# Reading a nanobody interface with a DivIVA domain-containing protein

The nanobody covers an aspartate-rich loop and neighbouring helices on its target, a DivIVA domain-containing protein from Actinomycetes. All structures and outcomes here come from computed predictions of the interface rather than from measurements.

Target sequence: MSQYFQVGKVDLWNPSNRVAELFVRTSEAVAPLVGVPTGIGPMRADDYEIDLDVFVGFVDALVSQYRRSSHPILRSLLEGFLATALVLVDRADRDLPALRADAPLDPRDVSVGADGISPLGDAERLKQLAVAQARAMPR

Starting nanobody: QVQLQESGGGLVQPGGSLRLSCAASGFTSSIFVMRWYRQAPGEEREFVAFIKMLLGTTNYADSVKGRFTISRDNGKNTLYLQMNSLKPEDTAVYFCVAILDNRGESWGQGTQVTVSS

In silico complex, binder last:
Amino acid sequence: MSQYFQVGKVDLWNPSNRVAELFVRTSEAVAPLVGVPTGIGPMRADDYEIDLDVFVGFVDALVSQYRRSSHPILRSLLEGFLATALVLVDRADRDLPALRADAPLDPRDVSVGADGISPLGDAERLKQLAVAQARAMPR
Amino acid sequence: QVQLQESGGGLVQPGGSLRLSCAASGFTSSIFVMRWYRQAPGEEREFVAFIKMLLGTTNYADSVKGRFTISRDNGKNTLYLQMNSLKPEDTAVYFCVAILDNRGESWGQGTQVTVSS
Repeated sequence: MSQYFQVGKVDLWNPSNRVAELFVRTSEAVAPLVGVPTGIGPMRADDYEIDLDVFVGFVDALVSQYRRSSHPILRSLLEGFLATALVLVDRADRDLPALRADAPLDPRDVSVGADGISPLGDAERLKQLAVAQARAMPR
Repeated sequence: QVQLQESGGGLVQPGGSLRLSCAASGFTSSIFVMRWYRQAPGEEREFVAFIKMLLGTTNYADSVKGRFTISRDNGKNTLYLQMNSLKPEDTAVYFCVAILDNRGESWGQGTQVTVSS
């Protein structure tokens, strides 16, 4: 039993029903933090249609909040959702301005800072988590 | 829109290395994916590697895995292809390609790589 997150005819992610529902409900729970719509439409025939421009704007605003916040619990609660959402944005071939600063060119540099660990709230940490999560996100 | 200029091609012996560069200019913020393709005389163009800009996600053709590395310059709009352990079958014109947010493509002029004894 699985559902699709789609942009038009393009499938981005095919999670189980339980995981899909959790992602959607989490998006609704965090949306008030940034005051914009999520861009995730209602489920129809086991699919969620994503309004890509709205969704990208929503995710970008949350990334900005994640990076600028001084609250470690807020960052921790957002992190898993954001890593998953970044995979969707990446699969839709879109970018996030809030993540662009200081991006390394070499994929080997992306996974490790000078001290070997990217801290909570850092853009590089979100990217590392997203890369790892993508392996468990079937299309 | 976006202009691409390749460089770094040349003649090299088997087992040698080359580093190709692709400088992007223009409206480079619209680039989502950068790719390398190659084409030998009389053959169809062949995918070599890509990198997605958001997460740095890479992929390689089976024929080059472990030998070639795609990367980009931090804070610059330059794409690289490090080619190691070169073989005669790697001889081709190498093209840099940018995939844009409107799904358009921008192609470079190509740079010749020749691997010969």

Numbering runs sequentially along each chain, without an antibody scheme. Each step changes the reference, meaning the best design so far, and is compared with it.

## L54Q + I99L

Binder L54, in CDR2, rests against target V89, D90, D95, L96 and L99; binder I99, in CDR3, has no lasting contact. Which is predicted to bind more tightly, the L54Q + I99L variant or the starting design?

The variant, by far, and it becomes the reference. The pose shifts, and Q54 hydrogen-bonds to the target's L96 backbone. Binder S29 gains a hydrogen bond to target D102, and binder D101 a salt bridge to target R100, though it also nears target D95's like charge. The glutamine amide, which bonds where leucine cannot, plausibly helps, but neither change is tested alone.

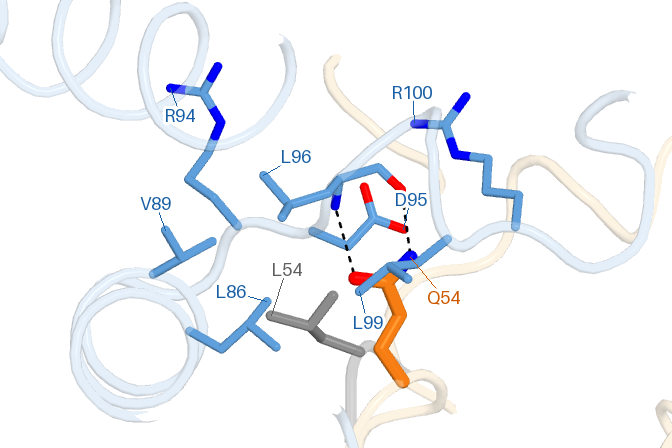
L54Q near target D95 and L96, with the old side chain gray, the new one orange and target residues blue. Only one of the repeated predictions is pictured each time, with dashes for its possible hydrogen bonds; the text follows the consensus of the predictions, so the two can differ.

## S29D + Q54L

Binder S29, in CDR1, bonds to target D102, and binder Q54 to the target's L96 backbone. With S29D + Q54L, would the modelled complex be more or less stable?

Much less stable. D29 forms a salt bridge with target R100 but sits near the negative target D102. L54 returns to target V89 and D90 without the backbone bond. That loss and the charge repulsion may both contribute.

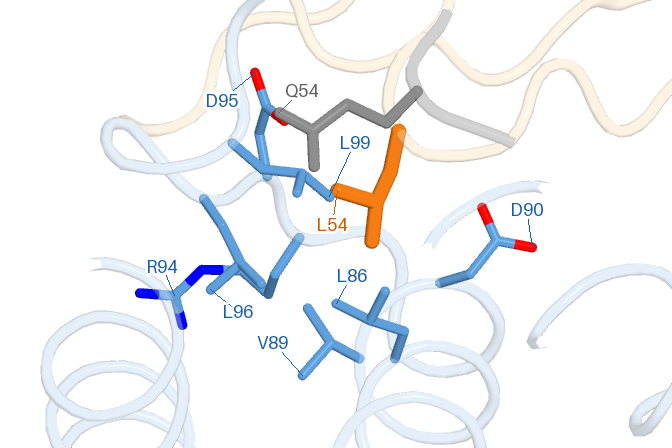
Q54L beside target V89, D90 and L96.

## F32L + L55Y

Binder F32, in CDR1, touches target D93 and D95; binder L55, in CDR2, lies against the target's helical D90, K127 and A130. Is complex formation predicted to be favoured or disfavoured by F32L + L55Y?

Strongly disfavoured. No reliable pose emerges, so new contacts are unknown. Tyrosine may be too bulky for the space between the helices.

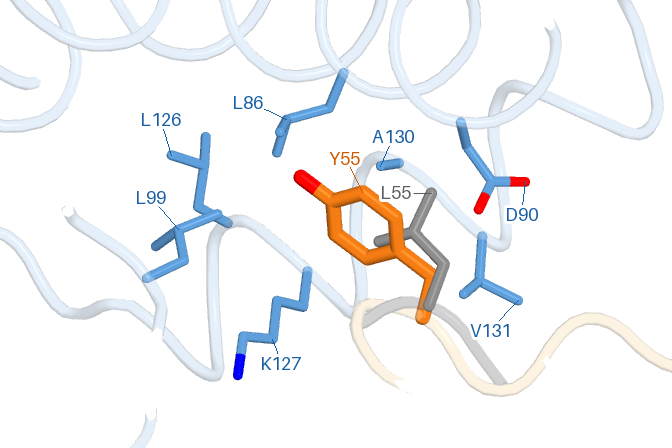
L55Y overlaid on the earlier pose, near target L86, K127 and A130.

## F32Y + L55D

Binder F32 again starts against target D93 and D95, and binder L55 against target D90, K127 and A130. Is the F32Y + L55D variant predicted to be the better binder?

No, it is predicted to be far worse, and its placement is uncertain. Aspartate would remove nonpolar packing and bring negative charge toward target D90, although the tyrosine could also be responsible.

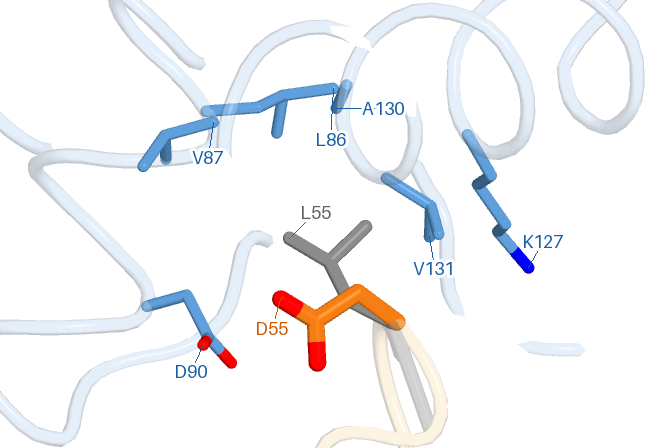
L55D overlaid on the earlier pose, near target D90, K127 and A130.

## K52E + D101N

Binder K52, in CDR2, pairs with target D93 and bonds to the target's D90 backbone; binder D101, in CDR3, pairs with target R100. Would the K52E + D101N variant be expected to outcompete the reference?

No, it would plausibly lose by a wide margin. The model cannot place it confidently. Both changes remove a salt-bridge partner, and E52 would probably be repelled by the target's aspartates.

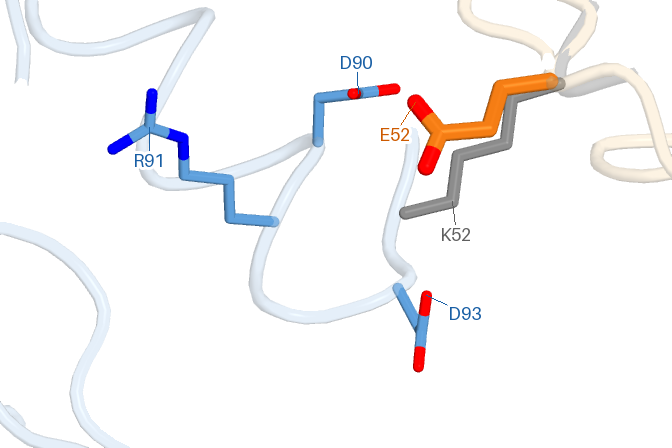
K52E overlaid on the earlier pose, near target D90, R91 and D93.

## Q54L + N102D

Binder Q54 touches target D95 and L96, while binder N102, in CDR3, has no steady partner. Which is predicted to bind more tightly, the Q54L + N102D variant or the reference?

The reference is. L54 meets target V89, D90 and L96 but makes no backbone bond, and the new aspartate remains unengaged. Binder S29 also releases target D102, and binder F32 leaves target D95. These losses suggest a looser hold on the loop.

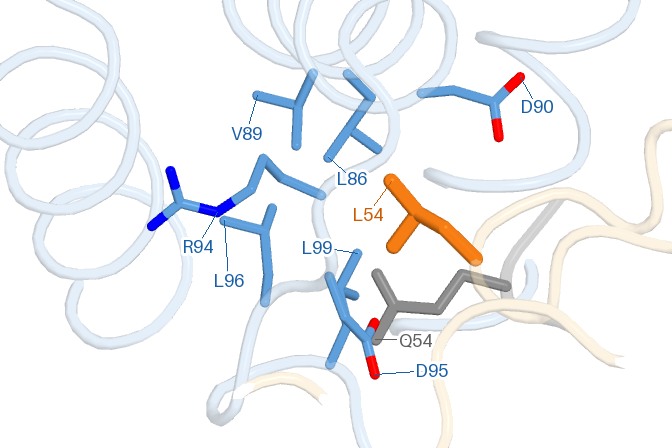
Q54L among target V89, D90, D95 and L96.

## F32V + D101R

Binder F32 lies on target D93 and D95; binder D101 pairs with target R100 but sits near target D95. With F32V + D101R, would the modelled complex be more or less stable?

More stable, and both changes carry forward. V32 touches target R94 and D95, and R101 forms a salt bridge with that aspartate. Binder V33 now touches target D93, and binder R35 pairs with it. The links to target R100 and D102 are lost. Turning repulsion into attraction, with a smaller residue letting CDR1 approach, probably outweighs that cost.

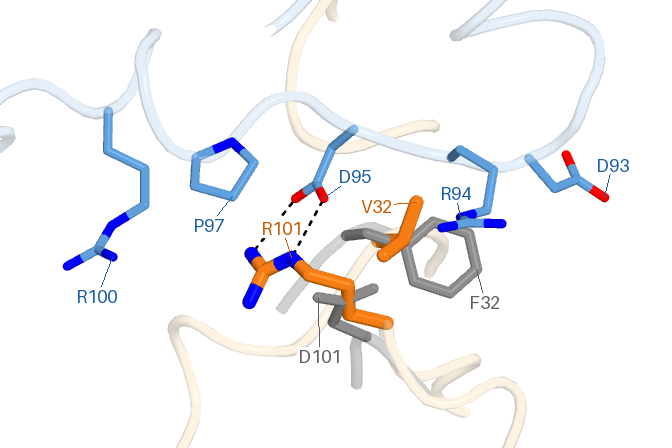
F32V + D101R near target D93, R94, D95 and R100.

## V32Y + Q54E

Binder V32 meets target R94 and D95; binder Q54 rests on target D95, L96 and L99 and makes its backbone bond. Is complex formation predicted to be favoured or disfavoured by V32Y + Q54E?

Heavily disfavoured, with no dependable structure. Glutamate lacks glutamine's hydrogen-bond donor and adds negative charge beside an acidic loop, while tyrosine may crowd that loop.

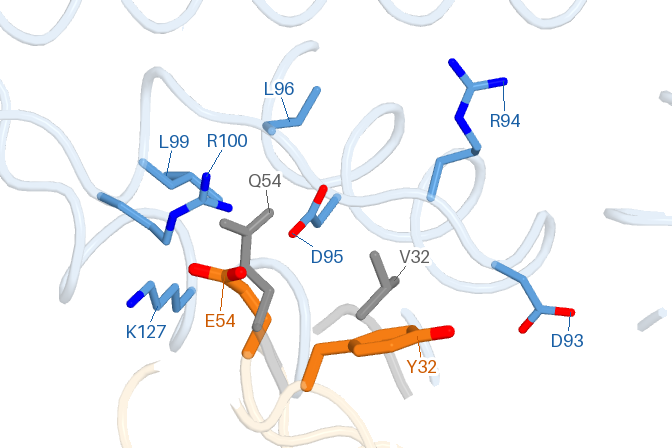
V32Y + Q54E near target R94, D95 and L96.

## Q54D + R103N

Binder Q54 bonds to target L96; binder R103, in CDR3, pairs with target D53, close to the positive target R94. Is the Q54D + R103N variant predicted to be the better binder?

No, far worse in the prediction, which settles on no trustworthy pose. The shorter, acidic D54 probably cannot keep the backbone bond, and neutral N103 cannot form a salt bridge.

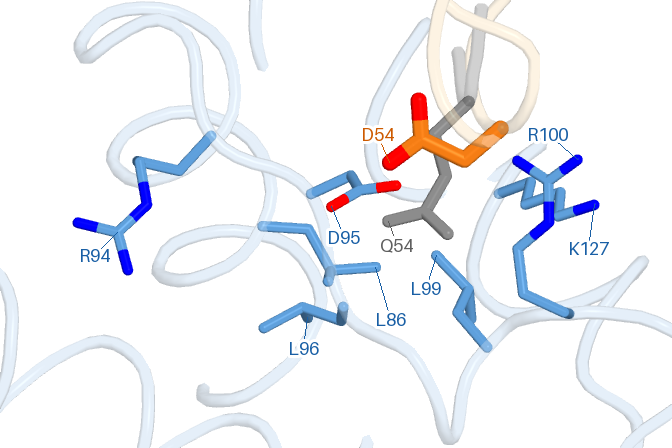
Q54D near target D95, L96 and L99.

## V32H + T57L

Binder V32 touches target R94 and D95, and binder T57, in CDR2, hydrogen-bonds to target D90. Would the V32H + T57L variant be expected to outcompete the reference?

No, it would plausibly lose badly. H32 bonds to target D95, L57 trades its hydrogen bond for packing against target D90, V131 and A134, and binder K52 gains a salt bridge to target D90. However, binder V33, R35 and L99 all let go of target D93, which may matter more than the gains.

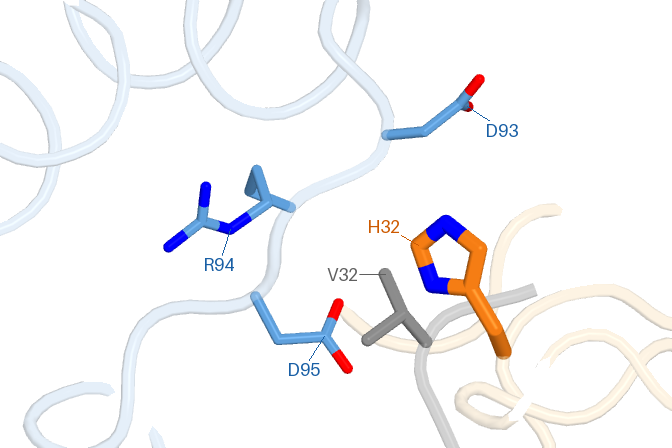
V32H beside target D93, R94 and D95.

## L55K + L99R

Binder L55 nestles among target L86, D90, K127 and A130, and binder L99 touches target D93. Which is predicted to bind more tightly, the L55K + L99R variant or the reference?

The reference, by a large margin; the variant has no convincing placement. K55 would put charge into a partly nonpolar site beside target K127, and R99 might crowd the basic binder residues already around target D93.

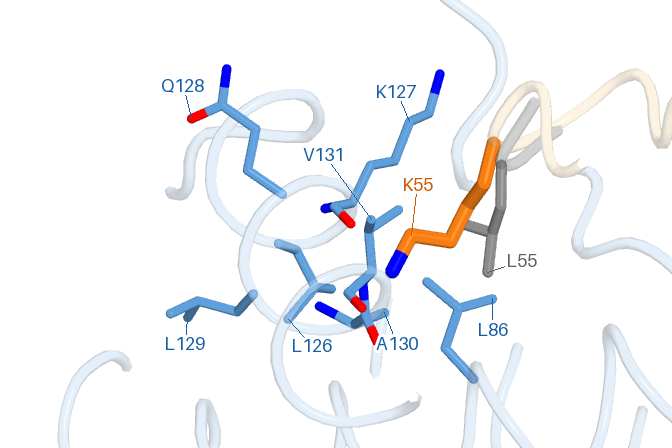
L55K overlaid on the earlier pose, near target L86, K127 and A130.

## K52R + T57D

Binder K52 engages target D90 and D93, and binder T57 bonds to target D90. With K52R + T57D, would the modelled complex be more or less stable?

Far less stable, and its geometry is unresolved. D57 would likely repel target D90. Arginine keeps the positive charge but may fit differently; its separate effect is unknown.

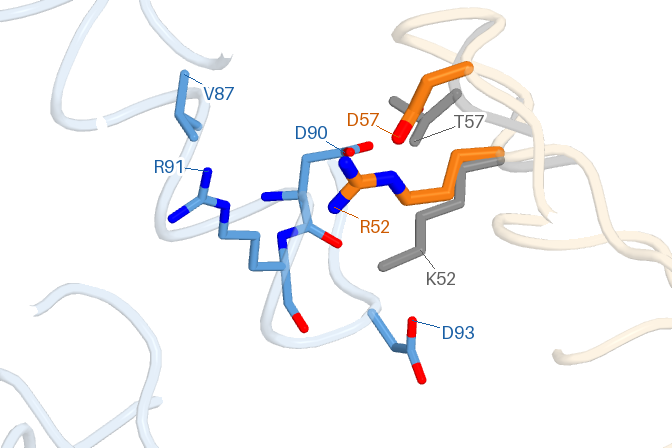
K52R + T57D overlaid on the earlier pose, near target D90 and D93.

## T28V + G104T

Neither binder T28, in CDR1, nor binder G104, in CDR3, consistently touches the target. Is complex formation predicted to be favoured or disfavoured by T28V + G104T?

Favoured, and this variant becomes the reference. Neither new residue makes a steady contact, so the contacts do not explain the gain.

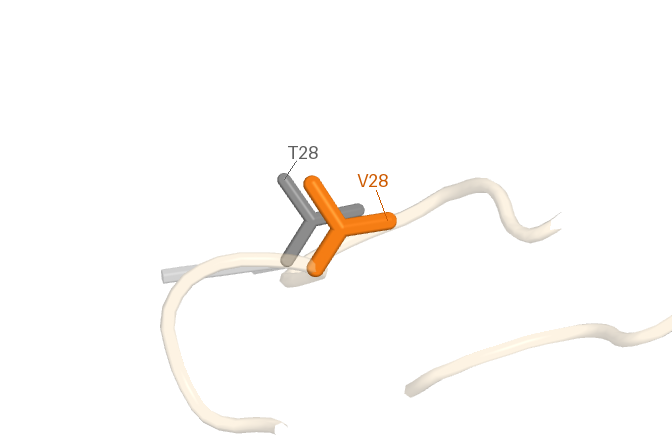
T28V, with no target residue close enough to be drawn.

## Q54L + L99Y

Binder Q54 holds the target's L96 backbone, and binder L99 rests on target D93. Is the Q54L + L99Y variant predicted to be the better binder?

No, it is predicted to be much worse. L54 lies against target V89, D90 and L99, while Y99 only grazes target D93. Losing the backbone bond and loosening the D93 contact may both count.

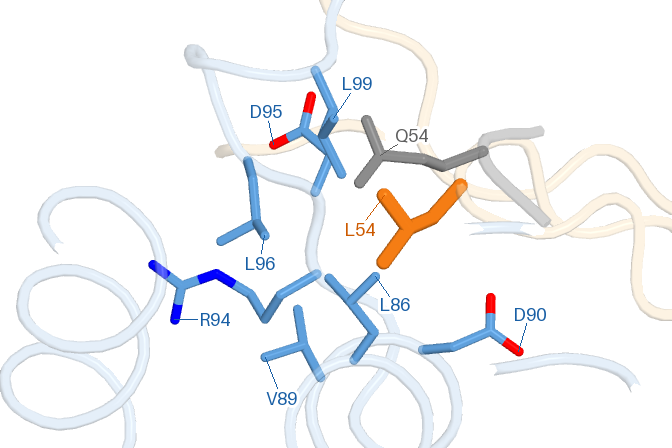
Q54L near target V89, D90, L96 and L99.

## M53S + Q54L

Binder M53, in CDR2, has no regular partner; binder Q54 touches target D95, L96 and L99. Would the M53S + Q54L variant be expected to outcompete the reference?

No, it would plausibly lose. S53 merely brushes target D95, L54 leaves target L96, and binder V32 leaves target R94. Every return to leucine fares worse, pointing to the backbone bond, though a second change always accompanies it.

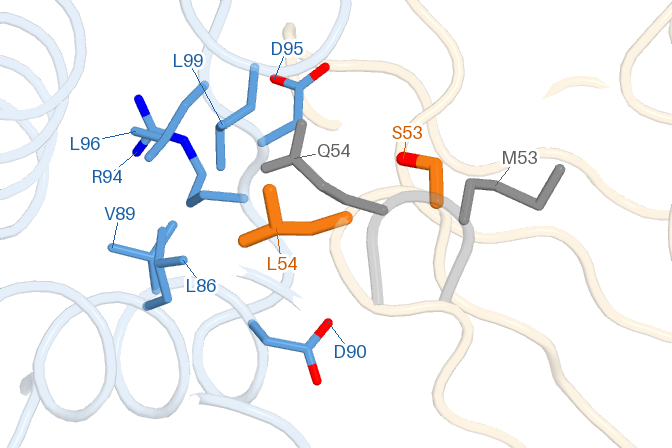
M53S + Q54L near target V89, D90, D95 and L96.

## What this target wants from a binder

The best design carries T28V + F32V + L54Q + I99L + D101R + G104T. It is predicted to bind far better than the start, with a confidently modelled interface.

Final nanobody: QVQLQESGGGLVQPGGSLRLSCAASGFVSSIVVMRWYRQAPGEEREFVAFIKMQLGTTNYADSVKGRFTISRDNGKNTLYLQMNSLKPEDTAVYFCVALLRNRTESWGQGTQVTVSS

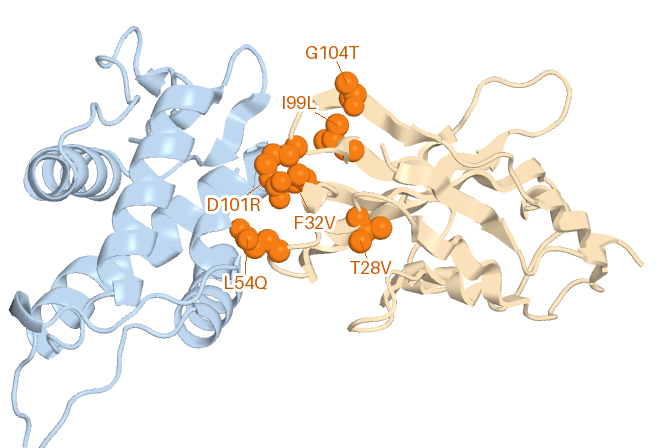
The whole final complex, with the target pale blue, the binder pale orange and side chains that differ from the start as orange spheres.

The predictions favour positive side chains facing the target's aspartates: binder R35 and K52 at target D93, binder R101 at target D95, and binder R103 at target D53. They also favour neutral hydrogen bonders, with binder Q54 reaching the target's L96 backbone and binder T57 reaching target D90. Modest nonpolar side chains complete the fit: binder L55 against the helices, and binder V32, V33 and L99 against the loop.

Because changes come in pairs, preferences at single positions remain inferences. On the binder, the predictions argue against acids at 52, 54, 55 and 57, leucine at 54, and rings at 32, 55 and 99. Positive charge appears useful where it has a well-placed acidic partner, but not as a replacement for the packing leucines at 55 and 99.